An arginine on a β-strand stands out among the small, mostly uncharged side chains around it at the binding site of this target, an (S)-ureidoglycine aminohydrolase cupin domain-containing protein from Actinomycetes. The binder is a helical miniprotein of 70 residues. All structures and binding outcomes here are computer predictions, not measurements.

Target sequence: MTDHLLAPNAVLQGADVALADNPLAPEDVVAGSPRSGIVSLAAVGDTEVGVWELGVGVVQDTEVDEAFVVLSGEATVDFADGTPSLELRAGSIGRLAAGARTTWTVRETLRKVYVA

Starting binder sequence: QLYLKYFSEKAFEFYKKRFAKVGFSEEQAAILAEQIMLIEEEEGAGEAIRLFTKIRKNGLKDPDAKELLQ

The predicted pose of the binder on its target:
């Protein structure tokens, strides 16, 4: 698999990007049988730009420092430390702190562009 | 009744805690959590999670919660 699908001075349609399987650890799946996919598109300076997807279900995660834009789907992100939950839908722009313990409740398969 | 034997404690506790946080009693929250898990098995994870989200948002006044708790 090539590491950089988005060349300089080019464009992709995020909804159409093929994703590689991103296996979920069984202990992180709280409910359902969601699948996750991910692909790195480009390195821009010190950051990676990629696409990530998570199917319908409830999944726990530990985050990295990232910003993202949701392309499609619906989900709630709960934080273990009591930080107010995020409600995500198409067009949502969000930020996640490194080390945050989250639970993603995905109602409609969520696809996002991330920068991390 | 196989699903009752293979009850997921992680899912149950997650749903129950979230229902309790929006005002349901511990008994009510437990009933609702079990119902969400049964709906997941009968109708699929999507339907269960949509119902969970709706009840969590609407709280004690949610008509489906009232029906499930009757």
């Amino acid at each position: 698999m090539t590491d950089h699908l988005l060349a300089p001075n080019a464009v992709l349609q995020g909804a159409d990007v093929a994703l590689a399987d991103n296996p979920l650890a069984p202990e992180d799946v709280v409910a359902g049988s969601p699948r996750s996919g991910i692909v790195s598109l480009a390195a821009v300076g010190d950051t990676e730009v990629g696409v990530w997807e998570l199917g319908v279900g409830v999944v726990q995660d530990t985050e990295v420092d990232e910003a993202f834009v949701v392309l499609s789907g619906e989900a709630t992100v709960d934080f273990a430390d009591g930080t107010p939950s995020l409600e995500l839908r198409a067009g949502s722009i969000g930020r996640l702190a490194a080390g945050a313990r989250t639970t993603w409740t995905v109602r409609e398969t969520l696809r996002k562009v991330y920068v991390a | 009744q196989l699903y009752l034997k293979y009850f997921s404690e992680k899912a149950f506790e997650f749903y129950k805690k979230r229902f309790a946080k929006v005002g349901f009693s511990e008994e009510q929250a437990a009933i609702l959590a079990e119902q969400i898990m049964l709906i997941e098995e009968e109708e699929g994870a999507g339907e269960a999670i949509r119902l969970f989200t709706k009840i969590r948002k609407n709280g004690l006044k949610d008509p489906d919660a009232k029906e499930l708790l009757q």

The site spans a strand surface carrying that arginine, Arg107, and a loop that includes Val30, Ala31 and Gly32. Each design makes substitutions in the binder's parent sequence, the best one so far, and replaces it only by improving on it.

The first design puts tryptophan in place of Phe14, which packs from helix 1 against target Val30, Val58 and Thr103. Per the model, binding moves neither up nor down, and the parent sequence stays. Tryptophan reaches the same residues, so the larger ring seems to add little. Nearby, binder Lys10 trades its packing on target Val30 for a hydrogen bond to Gln60.

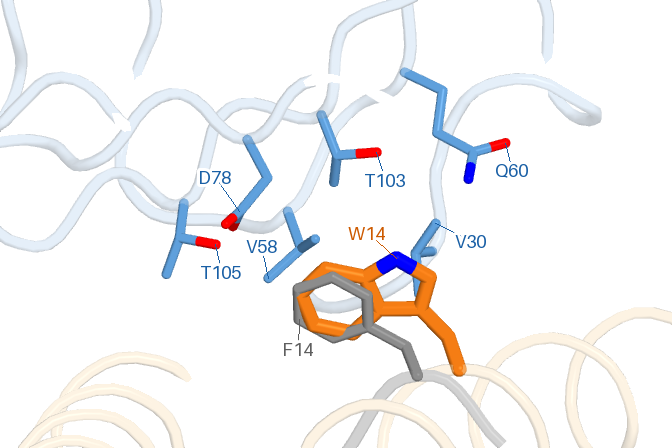
Tryptophan in place of Phe14 near target Val30, Val58 and Thr103, with the old side chain gray, the new one orange and target residues blue. In every panel, a dashed line is a polar contact in that particular model; the text follows the consensus of the predictions, so the two can differ.

The next design has histidine in place of Lys10, aspartate in place of Tyr15, glycine in place of Ala45 and histidine in place of Arg56. Lys10 hydrogen-bonds to the backbone of target Glu27 and packs on Val30, Arg56 forms a salt bridge with target Asp78, and the other two only graze the surface. This form is predicted to perform far worse than the parent sequence. It has no reliable bound arrangement, and although losing long, positive side chains may matter, no single substitution can be blamed.

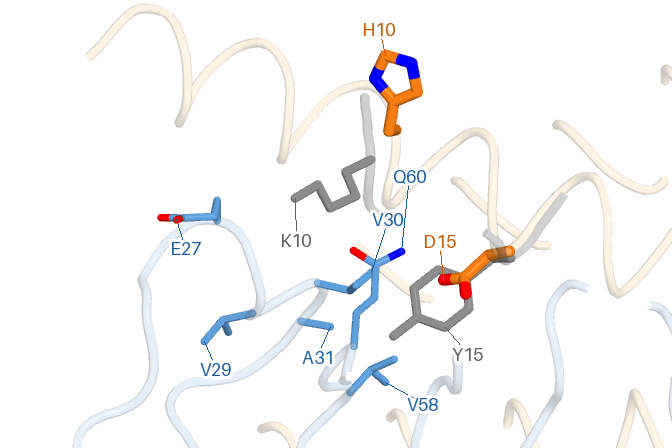
Histidine in place of Lys10 and aspartate in place of Tyr15, overlaid on the earlier pose near target Glu27, Val30 and Val58.

Histidine in place of Tyr15 alone alters a helix 1 residue that brushes target Ala31 and Val58. The variant is dropped, with far weaker predicted binding. The model cannot place it with confidence. Such light contacts do not explain the loss, and the tyrosine may instead support the binder's own fold.

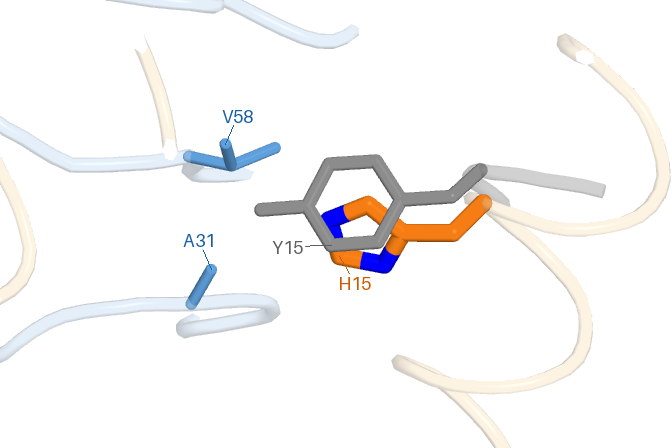
Histidine in place of Tyr15 near target Ala31 and Val58.

Isoleucine in place of Thr53 changes a helix 3 residue that packs against target Arg107 and hydrogen-bonds to it. Computed binding moves downward relative to the parent sequence. No dependable pose emerges, but isoleucine is bulkier and lacks a hydroxyl, which plausibly suits the charged arginine poorly.

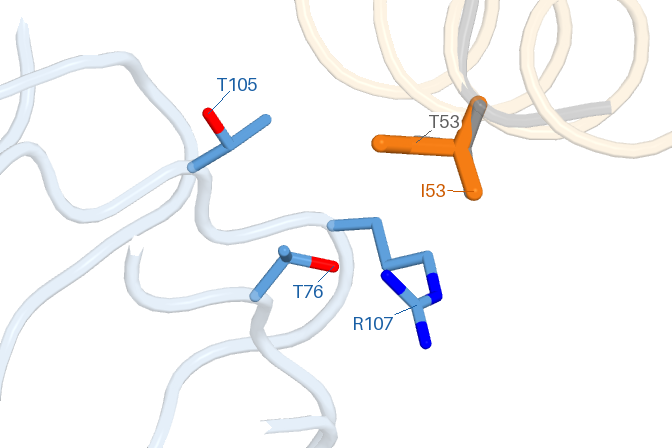
Isoleucine in place of Thr53 near target Thr76, Thr105 and Arg107.

Another design combines asparagine in place of Lys10, aspartate in place of Glu40, arginine in place of Phe52 and lysine in place of Arg56. Lys10 and Arg56 engage target Glu27 and Asp78, while Glu40 hydrogen-bonds to the backbone of target Gly32 and Phe52 rests on Thr105. In the model, this form performs far worse than the parent sequence. Its placement is uncertain. Shorter side chains may fall short of their partners, and a charge replaces a packing ring, but these effects cannot be separated.

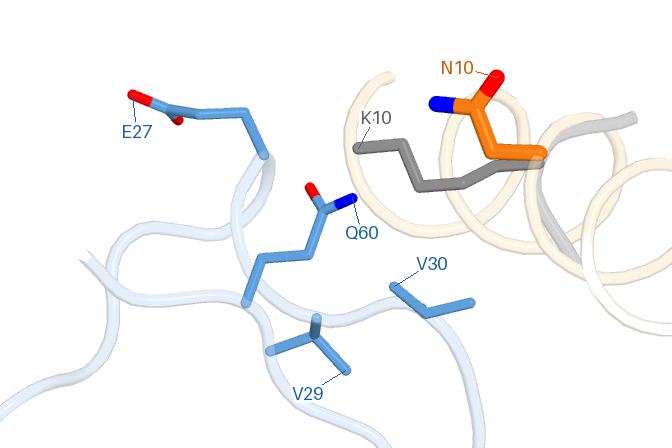
Asparagine in place of Lys10, overlaid on the earlier pose near target Glu27, Val30 and Gln60.

Glutamate in place of Lys10 comes with arginine in place of Ile39, proline in place of Ala45 and alanine in place of Thr53. Of these, Lys10 and Thr53 hydrogen-bond to the target, Ala45 skims Gly32 and Val56, and Ile39 has no lasting contact. The variant is predicted to bind worse and is set aside. It too lacks a settled pose. A negative charge near target Glu27 is one possible cause among several.

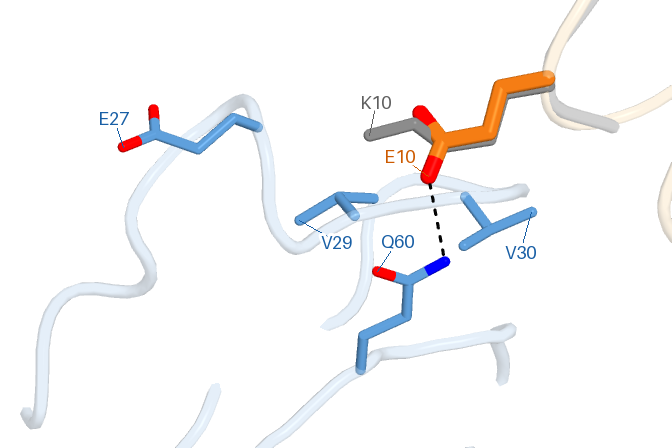
Glutamate in place of Lys10 near target Glu27, Val30 and Gln60.

Isoleucine in place of Arg18 alters a helix 1 residue that forms a salt bridge with target Asp78. Predicted binding moves sharply upward, and this design becomes the parent sequence. Isoleucine makes only glancing contact with Asp78, so new contacts do not account for the gain. Binder Arg56 also pairs with that aspartate, and a second arginine there may have been redundant or crowding.

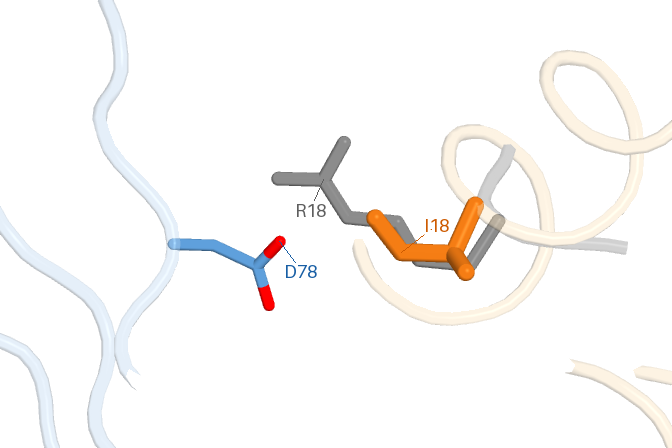
Isoleucine in place of Arg18 near target Asp78.

Serine in place of Thr53 follows, in a parent sequence where the threonine packs on target Arg107 but no longer hydrogen-bonds to it. The serine form performs better in the model and is carried forward. It keeps the packing and restores the hydrogen bond, perhaps because the hydroxyl turns more freely without a neighboring methyl group.

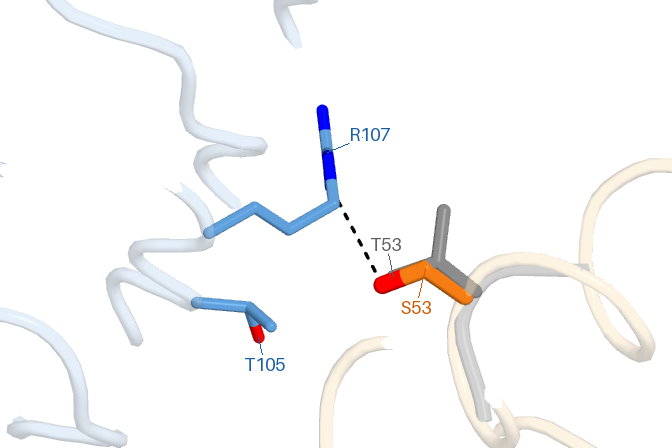
Serine in place of Thr53 near target Thr105 and Arg107.

The next design has asparagine in place of Ser8, isoleucine in place of Ala45, lysine in place of Glu47 and alanine in place of Lys57. Ser8 and Ala45 lie at the fringes of target Val30 and Gly32, respectively, and the others make no steady contact. The variant is kept whole as the new parent sequence, with better predicted binding. Asn8 hydrogen-bonds to the backbone of target Val30, and Ile45 packs on Ala31 and Gly32, while Lys47 and Ala57 stay clear of the target. Binder Arg50 gains a salt bridge with target Glu74, though it also nears the like charge of Arg107. A closer fit to the loop probably helps, but the credit cannot be divided from this design alone.

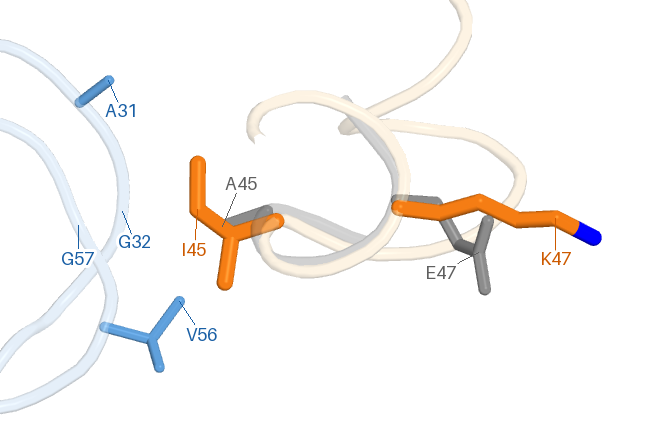
Isoleucine in place of Ala45 and lysine in place of Glu47 near target Ala31, Gly32 and Val56.

Glutamine in place of Arg50 changes the helix 3 residue that pairs with target Glu74 and packs on Arg107. Modelled binding holds about level, and the parent sequence is unchanged. Glutamine loses the salt bridge and only brushes Arg107. The lost attraction may be offset by relief from repulsion between the arginines.

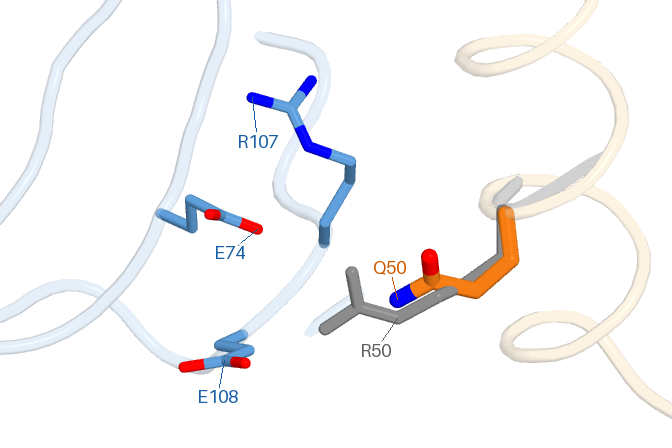
Glutamine in place of Arg50 near target Glu74 and Arg107.

A further design has isoleucine in place of Val22, alanine in place of Ile45, glutamate in place of Arg50 and threonine in place of Ser53. Val22 makes no steady contact, Ile45 covers the target loop, and the other two flank target Arg107. This form is expected to perform worse than the parent sequence. Ala45 just grazes target Gly32, Thr53 packs without the hydrogen bond, and neither Ile22 nor Glu50 engages the target, although binder Lys10 gains packing on Glu27. The result fits the earlier gain from serine, but the other changes may contribute.

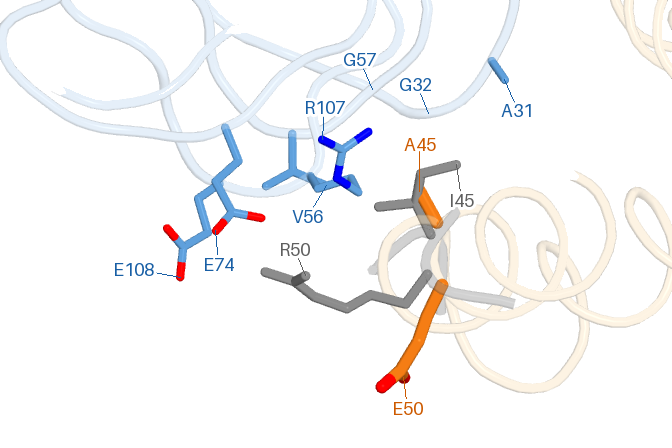
Alanine in place of Ile45 and glutamate in place of Arg50 near target Ala31, Gly32, Glu74 and Arg107.

Glutamate in place of Ala11 is joined by valine in place of Phe14, valine in place of Ile49 and lysine in place of Arg56. In the parent sequence, Ala11 sits on target Val30, Phe14 on Val58 and Thr103, and Ile49 on Gly57, Val58 and Arg107, while Arg56 pairs with Asp78. The variant is not kept, as its predicted binding is weaker. Glu11 packs on target Val30 and Ala31, and Lys56 keeps the salt bridge and hydrogen-bonds to Ser85. Binder Ile18 and Lys21 gain contacts around target Asp78, but Asn8 loses its hydrogen bond. Val14 shifts to target Val30 and Val49 toward Thr105, both leaving Val58, and that lost packing may outweigh the additions.

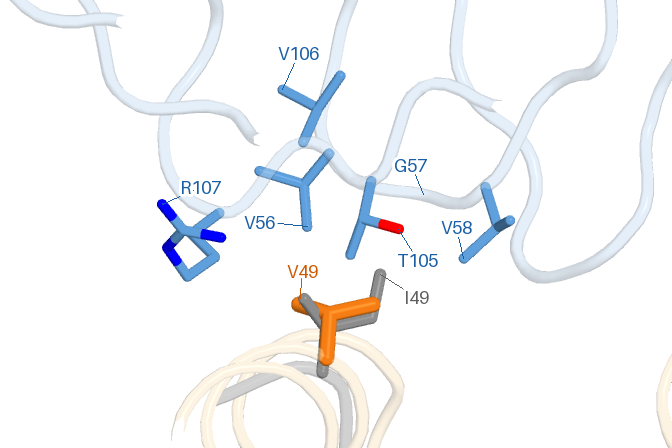
Valine in place of Ile49 near target Gly57, Val58, Thr105 and Arg107.

Methionine in place of Glu40 alters the helix 2 residue that hydrogen-bonds to the backbone of target Gly32. Per the model, binding falls, and the parent sequence stands. Methionine only skims the glycine. It is similar in length to glutamate, so the missing carboxylate, a good acceptor for a backbone NH, is the likely cause.

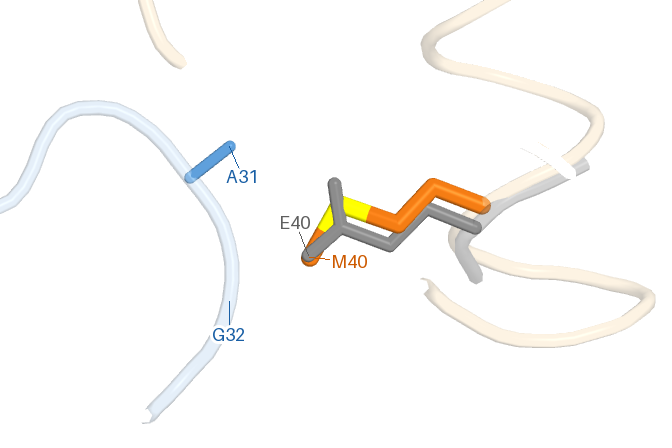
Methionine in place of Glu40 near target Ala31 and Gly32.

Alanine in place of Asn8 changes the binder loop residue that hydrogen-bonds to the backbone of target Val30. This form is computed to perform worse than the parent sequence. Alanine makes no lasting contact, which suggests that the asparagine's amide contributes to the interface in its own right.

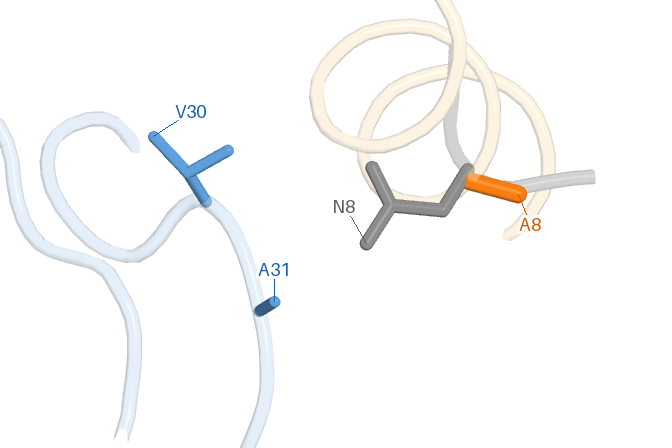
Alanine in place of Asn8 near target Val30 and Ala31.

Proline in place of Ser53 replaces the side chain that packs on and hydrogen-bonds to target Arg107. The variant is dropped, being predicted to bind far worse. Proline keeps only the packing, and binder Ile49 slips from target Gly57, Val58 and Arg107 onto Thr105. Proline lacks a backbone NH and probably distorts helix 3, spreading the effect beyond its own position.

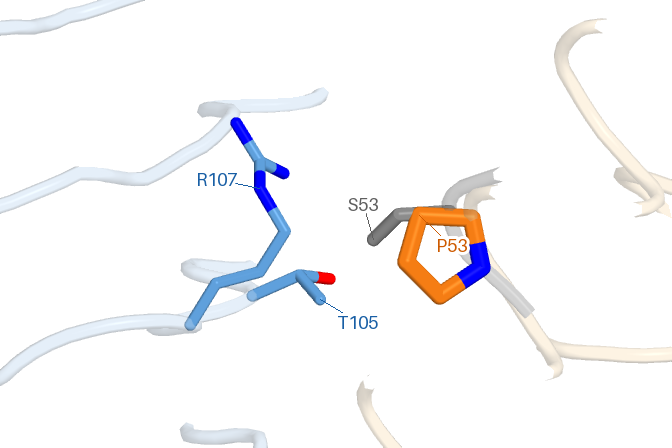
Proline in place of Ser53 near target Thr105 and Arg107.

Phenylalanine in place of Ile49 alters the helix 3 residue lying on target Gly57, Val58 and Arg107. Predicted binding moves steeply downward. The ring keeps target Gly57 and Val58 but trades Arg107 for Val56. Binder Ile45 also moves from the Ala31 loop onto Val56, and Arg50 loses its salt bridge. The ring seems too large for this spot and appears to displace the helix.

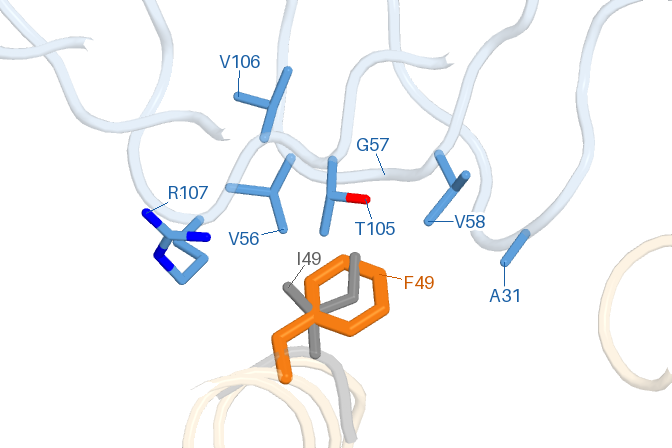
Phenylalanine in place of Ile49 near target Val56, Gly57, Val58 and Arg107.

Arginine in place of Glu40 reverses the charge of the residue that hydrogen-bonds to target Gly32. In the model, this form performs far worse than the parent sequence. No trustworthy pose is found. Like methionine, arginine cannot stand in for the carboxylate as an acceptor, and its bulk and charge may add to the penalty.

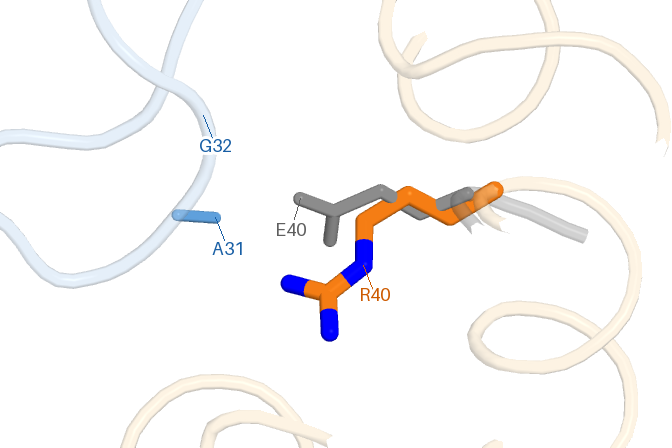
Arginine in place of Glu40 near target Ala31 and Gly32.

The best design carries Asn8, Ile18, Ile45, Lys47, Ser53 and Ala57. It is predicted to bind far better than the starting sequence, with a confidently modelled interface.

Final binder sequence: QLYLKYFNEKAFEFYKKIFAKVGFSEEQAAILAEQIMLIEEEEGIGKAIRLFSKIRANGLKDPDAKELLQ

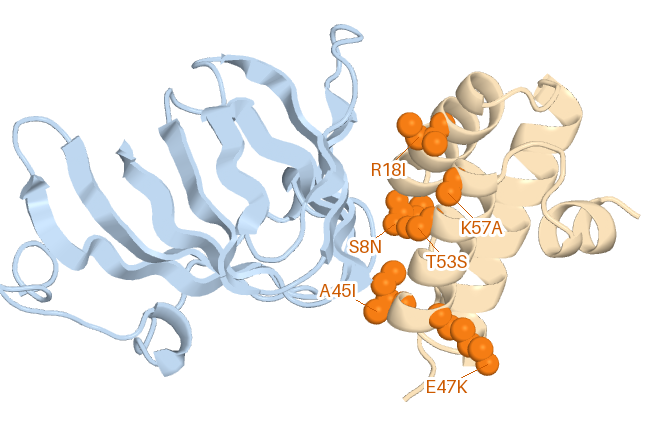
The final complex, with the target pale blue, the binder pale orange and the side chains that differ from the start as orange spheres.

The predictions favor a binder that hydrogen-bonds to the target's exposed backbone, with asparagine at position 8 for Val30 and glutamate at 40 for Gly32. On the strands, they favor a medium-sized aliphatic side chain, isoleucine, at 49 and a small hydroxyl, serine, at 53 beside target Arg107. Position 14 accepts either phenylalanine or tryptophan against target Val58, and position 50 either arginine or glutamine. Isoleucine is strongly preferred to arginine at 18, despite the lost salt bridge, and tyrosine to histidine at 15.

Binder Lys10 reaching target Glu27, Ala11 and Ile45 against the loop, Phe52 on Thr105 and Arg56 paired with Asp78 complete the interface, though none was varied alone. The predictions weigh against phenylalanine at 49, isoleucine or proline at 53, alanine at 8, and methionine or arginine at 40.